# Shaping a minibinder against YadV

A methionine sat in a loop of the putative fimbrial chaperone YadV from Citrobacter freundii, offering its flexible, hydrophobic side chain to the strands of an 85-residue minibinder.

The target sequence: MFYRPSGLTDIASDAPKKLQWQLRNKNGQAVVHVINPTGYFVSFNSISAIVGGKKYNIKNSMIAPKSEFELSVAGLNGSPGKATIDYIAISDFGGPINGKVEI

The starting binder: GPSFEVNVAEHDGVLVVRVQVNVNDDFPSAVFRLLSSDPEAEAIRRALERARTPRELIRPVRRAARRDPRARRAFVDRVLRALEQ

All structures and effects here were predicted by modelling, without experimental testing. Each round compared one mutation with the incumbent, the best design so far.

## Round 1: tyrosine in place of Asp26

The binder's loop residue Asp26 grazed target Asn57. Swapped into the incumbent, tyrosine was predicted to impair binding severely. No reliable pose emerged, and so faint an original contact did not explain the loss.

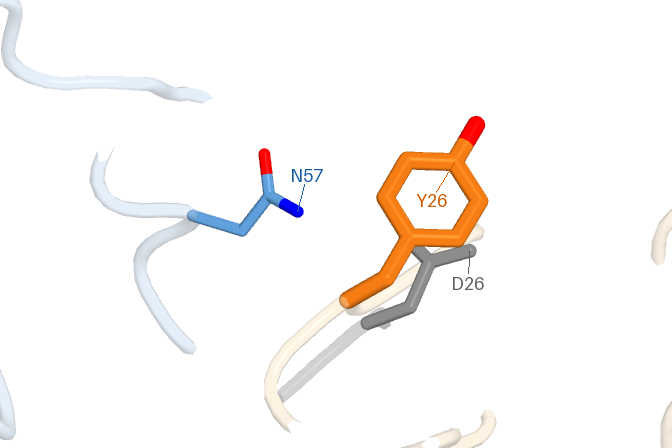
Tyrosine (orange) in place of Asp26 (gray), overlaid on the earlier pose beside target Asn57 (blue). Only one of the repeated predictions is pictured each time, with dashes for its possible hydrogen bonds; the description keeps to bonds found in a majority of the models.

## Round 2: proline in place of Asp26

The same aspartate beside target Asn57 became proline. This variant showed greatly reduced predicted binding, again without a dependable pose. Since both replacements failed, aspartate may have supported the loop's shape.

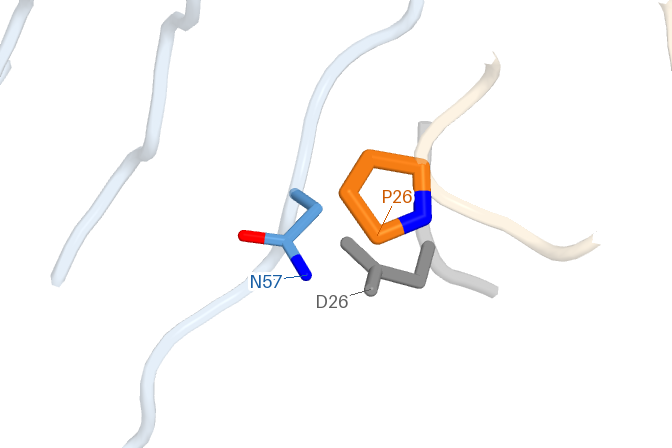
Proline in place of Asp26, with target Asn57.

## Round 3: tyrosine in place of Glu5

Glu5, on the binder's first strand, formed a salt bridge with target Lys59. Tyrosine was evaluated there, and the prediction was strongly unfavorable. The complex became uncertain, plausibly because a neutral ring could not replace the charge pairing.

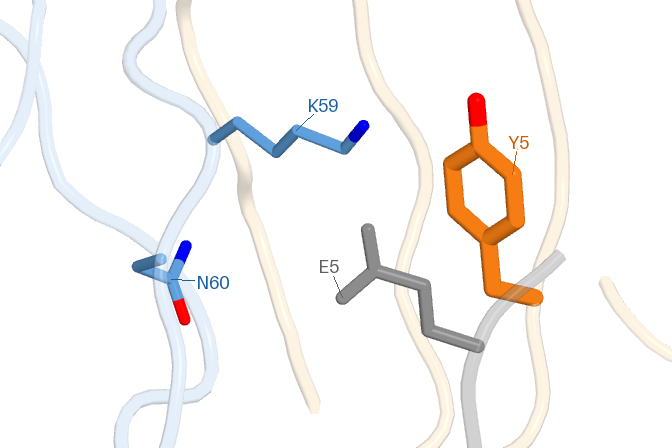
Tyrosine in place of Glu5, overlaid on the earlier pose near target Lys59 and Asn60.

## Round 4: phenylalanine in place of Arg72

The binder's loop residue Arg72 rested against target Pro96. In the incumbent, phenylalanine impaired modelled binding and left no convincing pose. A rigid ring perhaps lacked arginine's reach and tolerance of water.

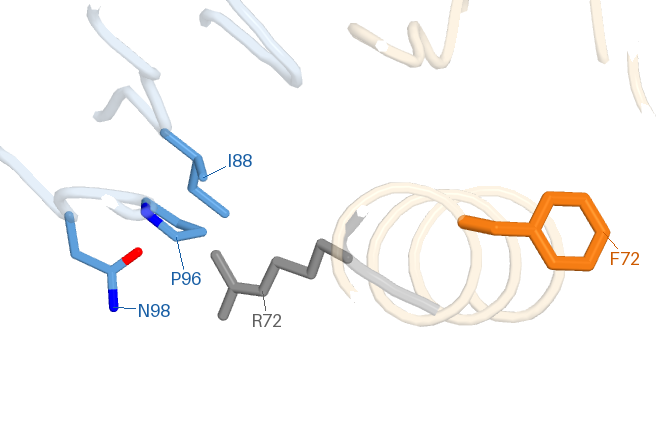
Phenylalanine in place of Arg72, overlaid on the earlier pose near target Ile88, Pro96 and Asn98.

## Round 5: leucine in place of Val31

Val31, on the binder's third strand, nestled against target Ser43 and Ile90. The leucine variant showed much weaker predicted binding and could not be placed reliably. Leucine, longer and less suited to strands, may have crowded this spot.

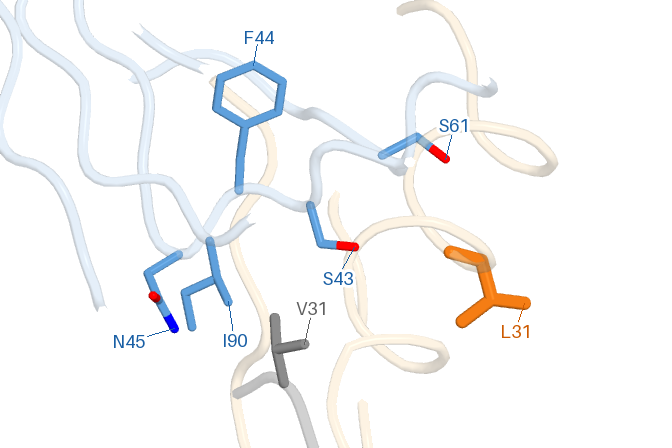
Leucine in place of Val31, overlaid on the earlier pose near target Ser43, Asn45 and Ile90.

## Round 6: arginine in place of Gln20

Gln20, on the binder's second strand, hydrogen-bonded to the backbone of target Asn60. For arginine, the computed verdict was unfavorable. Its pose was unresolved, but the longer, charged side chain probably could not reproduce the amide's bonding geometry.

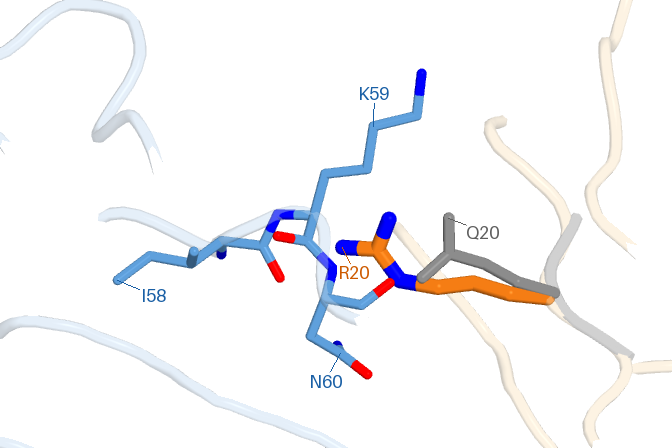
Arginine in place of Gln20, overlaid on the earlier pose near target Lys59 and Asn60.

## Round 7: aspartate in place of Phe27

The binder's loop residue Phe27 lay across target Asn57, Ile58 and Lys59. Introducing aspartate sharply impaired predicted binding. No trustworthy pose remained, suggesting that this stretch needed broad nonpolar cover more than a charge opposite its lysine.

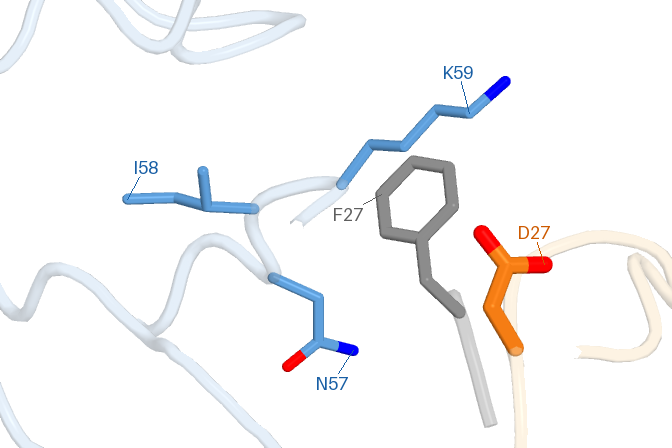
Aspartate in place of Phe27, with target Asn57, Ile58 and Lys59.

## Round 8: tyrosine in place of Arg18

Arg18, on the binder's second strand, hydrogen-bonded to the target's Phe44 backbone and Asn60 while lying along Asn60, Ser61 and Met62. The tyrosine variant showed far poorer modelled binding, with no settled pose. A hydroxyl presumably could not replace arginine's fan of hydrogen-bond donors.

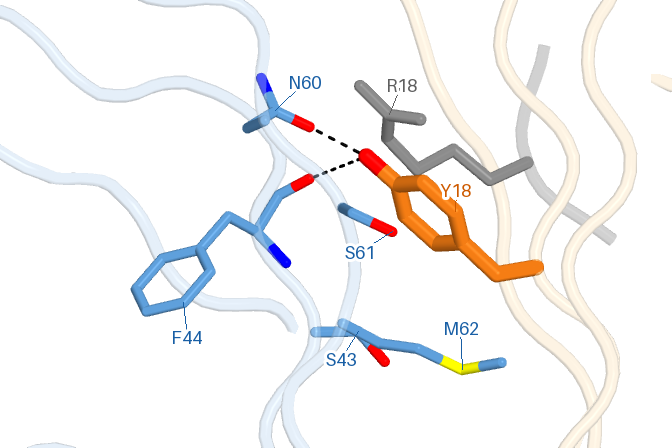
Tyrosine in place of Arg18, with target Phe44, Asn60, Ser61 and Met62.

## Round 9: glutamate in place of Asn7

Asn7, on the binder's first strand, leaned on target Met62. Glutamate was assessed, and the prediction was strongly favorable, making this the incumbent.

Glu7 touched both Ser61 and Met62 and hydrogen-bonded to the Met62 backbone. Its extra length probably brought an acceptor within reach of that loop. Elsewhere, binder Ala9 met Met62, Asp26 settled against Asn57, and Ser29 traded a bond to the target's Asn45 backbone for backbone-to-backbone pairing.

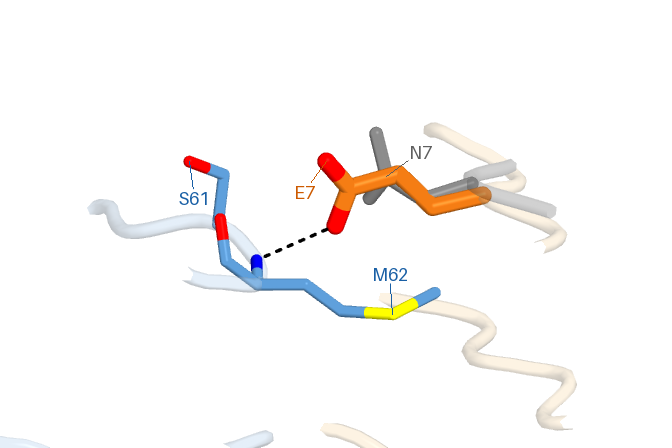
Glutamate in place of Asn7, with target Ser61 and Met62.

## Round 10: valine in place of Ala9

Ala9, on the binder's first strand, touched target Phe41 and Met62. Added to the incumbent, valine impaired predicted binding.

It kept both partners, but the binder lost a Gln20 bond to Asn60, the Asp26 contact and the Ser29 backbone pairing. The added bulk may have nudged the sheet out of position.

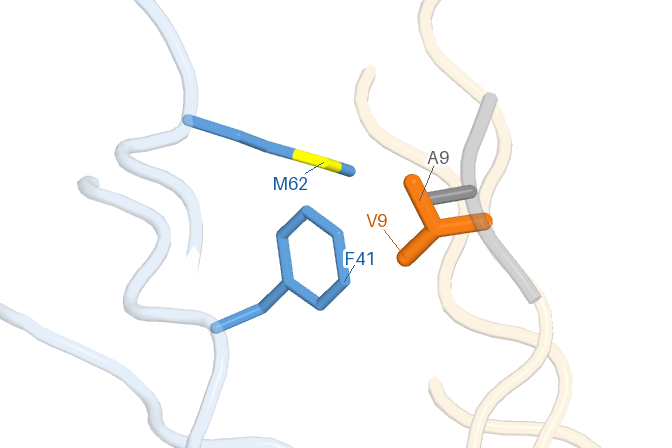
Valine in place of Ala9, with target Phe41 and Met62.

## Round 11: leucine in place of Gln20

Binder Gln20 by now bonded to both the backbone and side chain of target Asn60. The leucine variant showed greatly reduced computed binding.

Leucine merely rested on Asn60, and binder Arg18 lost its bond to the Phe44 backbone. Together with the arginine result, this suggested that an amide suited the position, perhaps also by steadying Arg18.

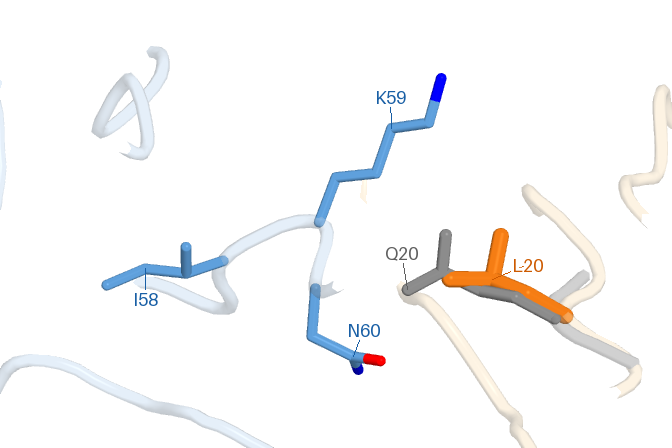
Leucine in place of Gln20, with target Ile58, Lys59 and Asn60.

## Round 12: arginine in place of Pro28

The binder's loop residue Pro28 only brushed target Asn45. Arginine was evaluated, and the prediction was strongly unfavorable.

It found no lasting partner, while the Asp26 contact, the Ser29 backbone pairing and the Ala9 contact with Met62 disappeared. Proline's rigidity had probably organized the turn into the third strand.

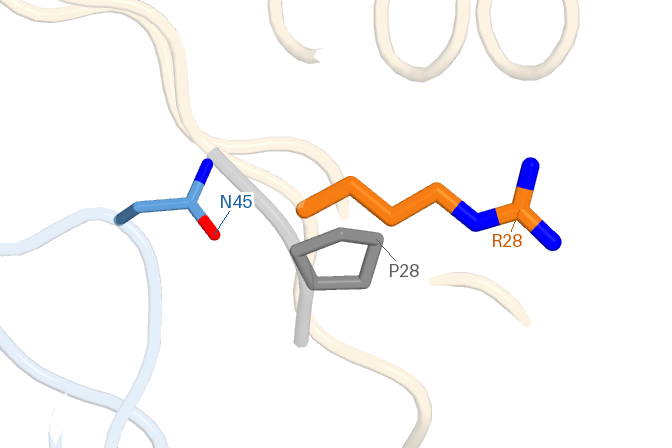
Arginine in place of Pro28, with target Asn45.

## Round 13: lysine in place of Glu7

Binder Glu7 lay against target Ser61 and Met62, bonding to the latter's backbone. Swapping in lysine severely impaired modelled binding.

Lys7 bonded to Ser61 and still touched Met62, but the backbone bond vanished, as did the Glu5 salt bridge to target Lys59 and the Ser29 pairing. Length alone was evidently insufficient: lysine cannot accept hydrogen bonds, and its charge may have distracted Glu5.

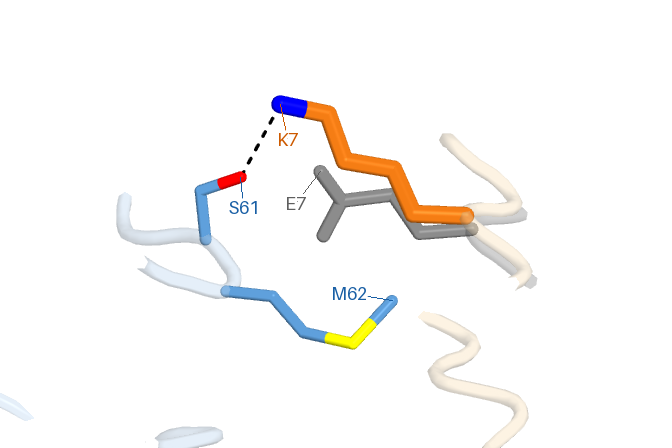
Lysine in place of Glu7, with target Ser61 and Met62.

## Round 14: phenylalanine in place of Val16

Val16, on the binder's second strand, touched target Met62. The phenylalanine variant showed improved predicted binding and became the incumbent, retaining Glu7.

The ring reached target Phe41, Ser91 and Asp92, probably filling space that valine had left open. Binder Glu7 gave up packing on Met62 and bonded to Ser61, while Val31 gained contact with Asn45.

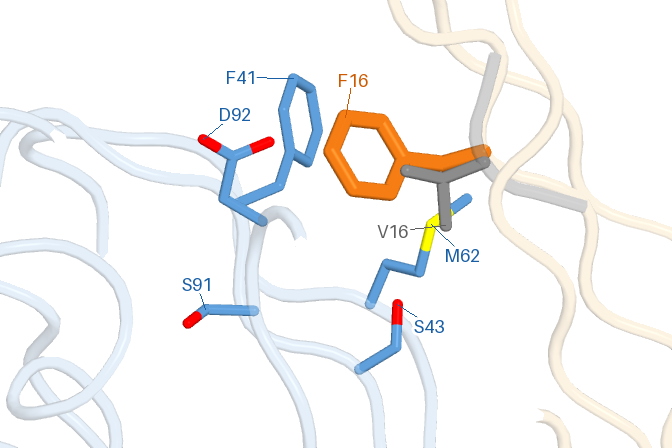
Phenylalanine in place of Val16, with target Phe41, Met62, Ser91 and Asp92.

## Round 15: methionine in place of Arg70

The binder's loop residue Arg70 hydrogen-bonded to the backbone of target Phe93. For methionine, the computed verdict was strongly unfavorable.

Met70 lay against Phe93 without that bond, and binder Val14 lost its own Phe93 contact. Nonpolar packing apparently made a poor substitute for a donor.

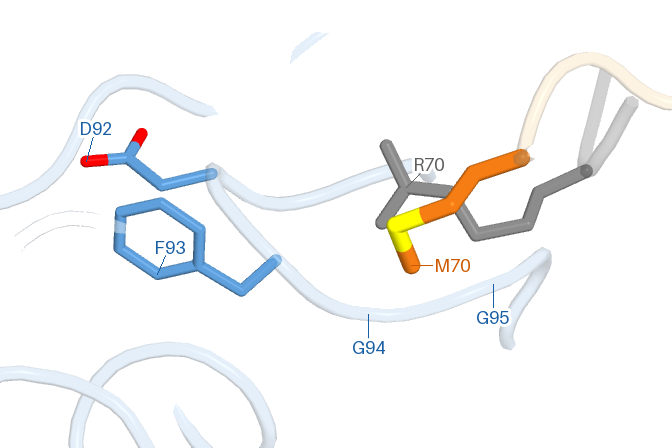
Methionine in place of Arg70, with target Asp92, Phe93 and Gly94.

## Round 16: glutamine in place of Arg33

Arg33, on the binder's third strand, stretched along target Ile90 and Asp92 and bonded to the Gly94 backbone. Placed in the incumbent, glutamine was predicted to impair binding markedly.

Gln33 touched Phe2 and Asp92 and bonded to the Ser91 backbone, abandoning Ile90 and Gly94. Binder Val14 and Val31 also lost contacts. This acidic, glycine-rich loop seemed to prefer a long, positive donor.

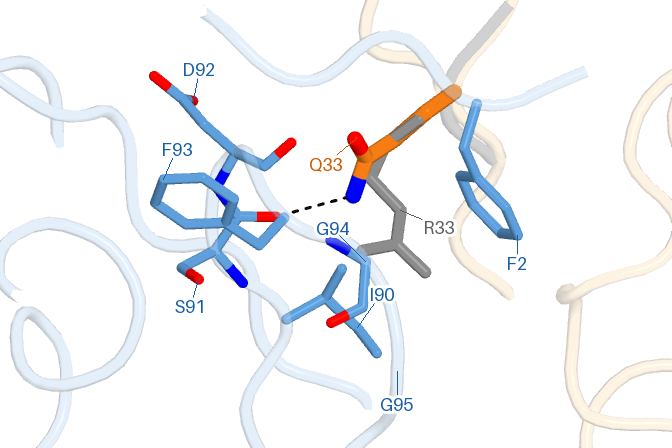
Glutamine in place of Arg33, with target Phe2, Ile90, Ser91, Asp92 and Gly94.

## Round 17: alanine in place of Ser29

Ser29, on the binder's third strand, sat against target Asn45 and bonded to it through its own backbone. The alanine variant showed improved modelled binding and became the incumbent.

Alanine kept those interactions, so the hydroxyl seemed dispensable. Elsewhere, binder Phe16 reached Met62 and Arg33 bonded to the Gly95 backbone, while Val31 left Ser43. A subtle reseating may have helped, though the local contacts did not explain the gain.

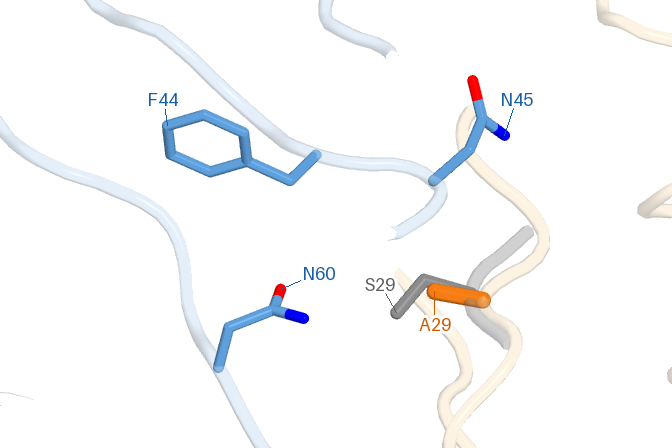
Alanine in place of Ser29, with target Phe44, Asn45 and Asn60.

## The resulting design

The best design carried Glu7, Phe16 and Ala29. It was predicted to bind far better than the start, with a confidently modelled interface.

Its sequence: GPSFEVEVAEHDGVLFVRVQVNVNDDFPAAVFRLLSSDPEAEAIRRALERARTPRELIRPVRRAARRDPRARRAFVDRVLRALEQ

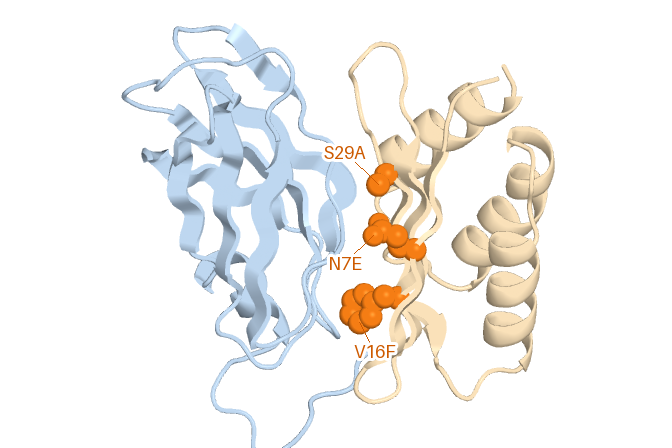
The final complex, with the target pale blue, the binder pale orange and the mutated side chains as orange spheres.

## What YadV wanted from a binder

Along the target's loop from Lys59 to Met62, the predictions favored specific polar partners: binder Glu5 for the lysine, Glu7 beside Ser61, and Arg18 and Gln20 for Asn60. Near target Phe93 and Gly94, they favored arginines at binder positions 70 and 33, able to donate hydrogen bonds to backbone.

The preferred packing depended on size. Aromatic rings suited binder position 16, by target Phe41 and Met62, and position 27, across Asn57 to Lys59. Smaller residues suited positions 9 and 31, and alanine sufficed at 29, where the backbone paired with target Asn45.

The predictions argued against enlarging Ala9 or Val31, reversing the charge at 7, trading polar anchors or Arg72 for hydrophobic side chains, and replacing Asp26 or Pro28, which appeared to matter despite their light contact with the target.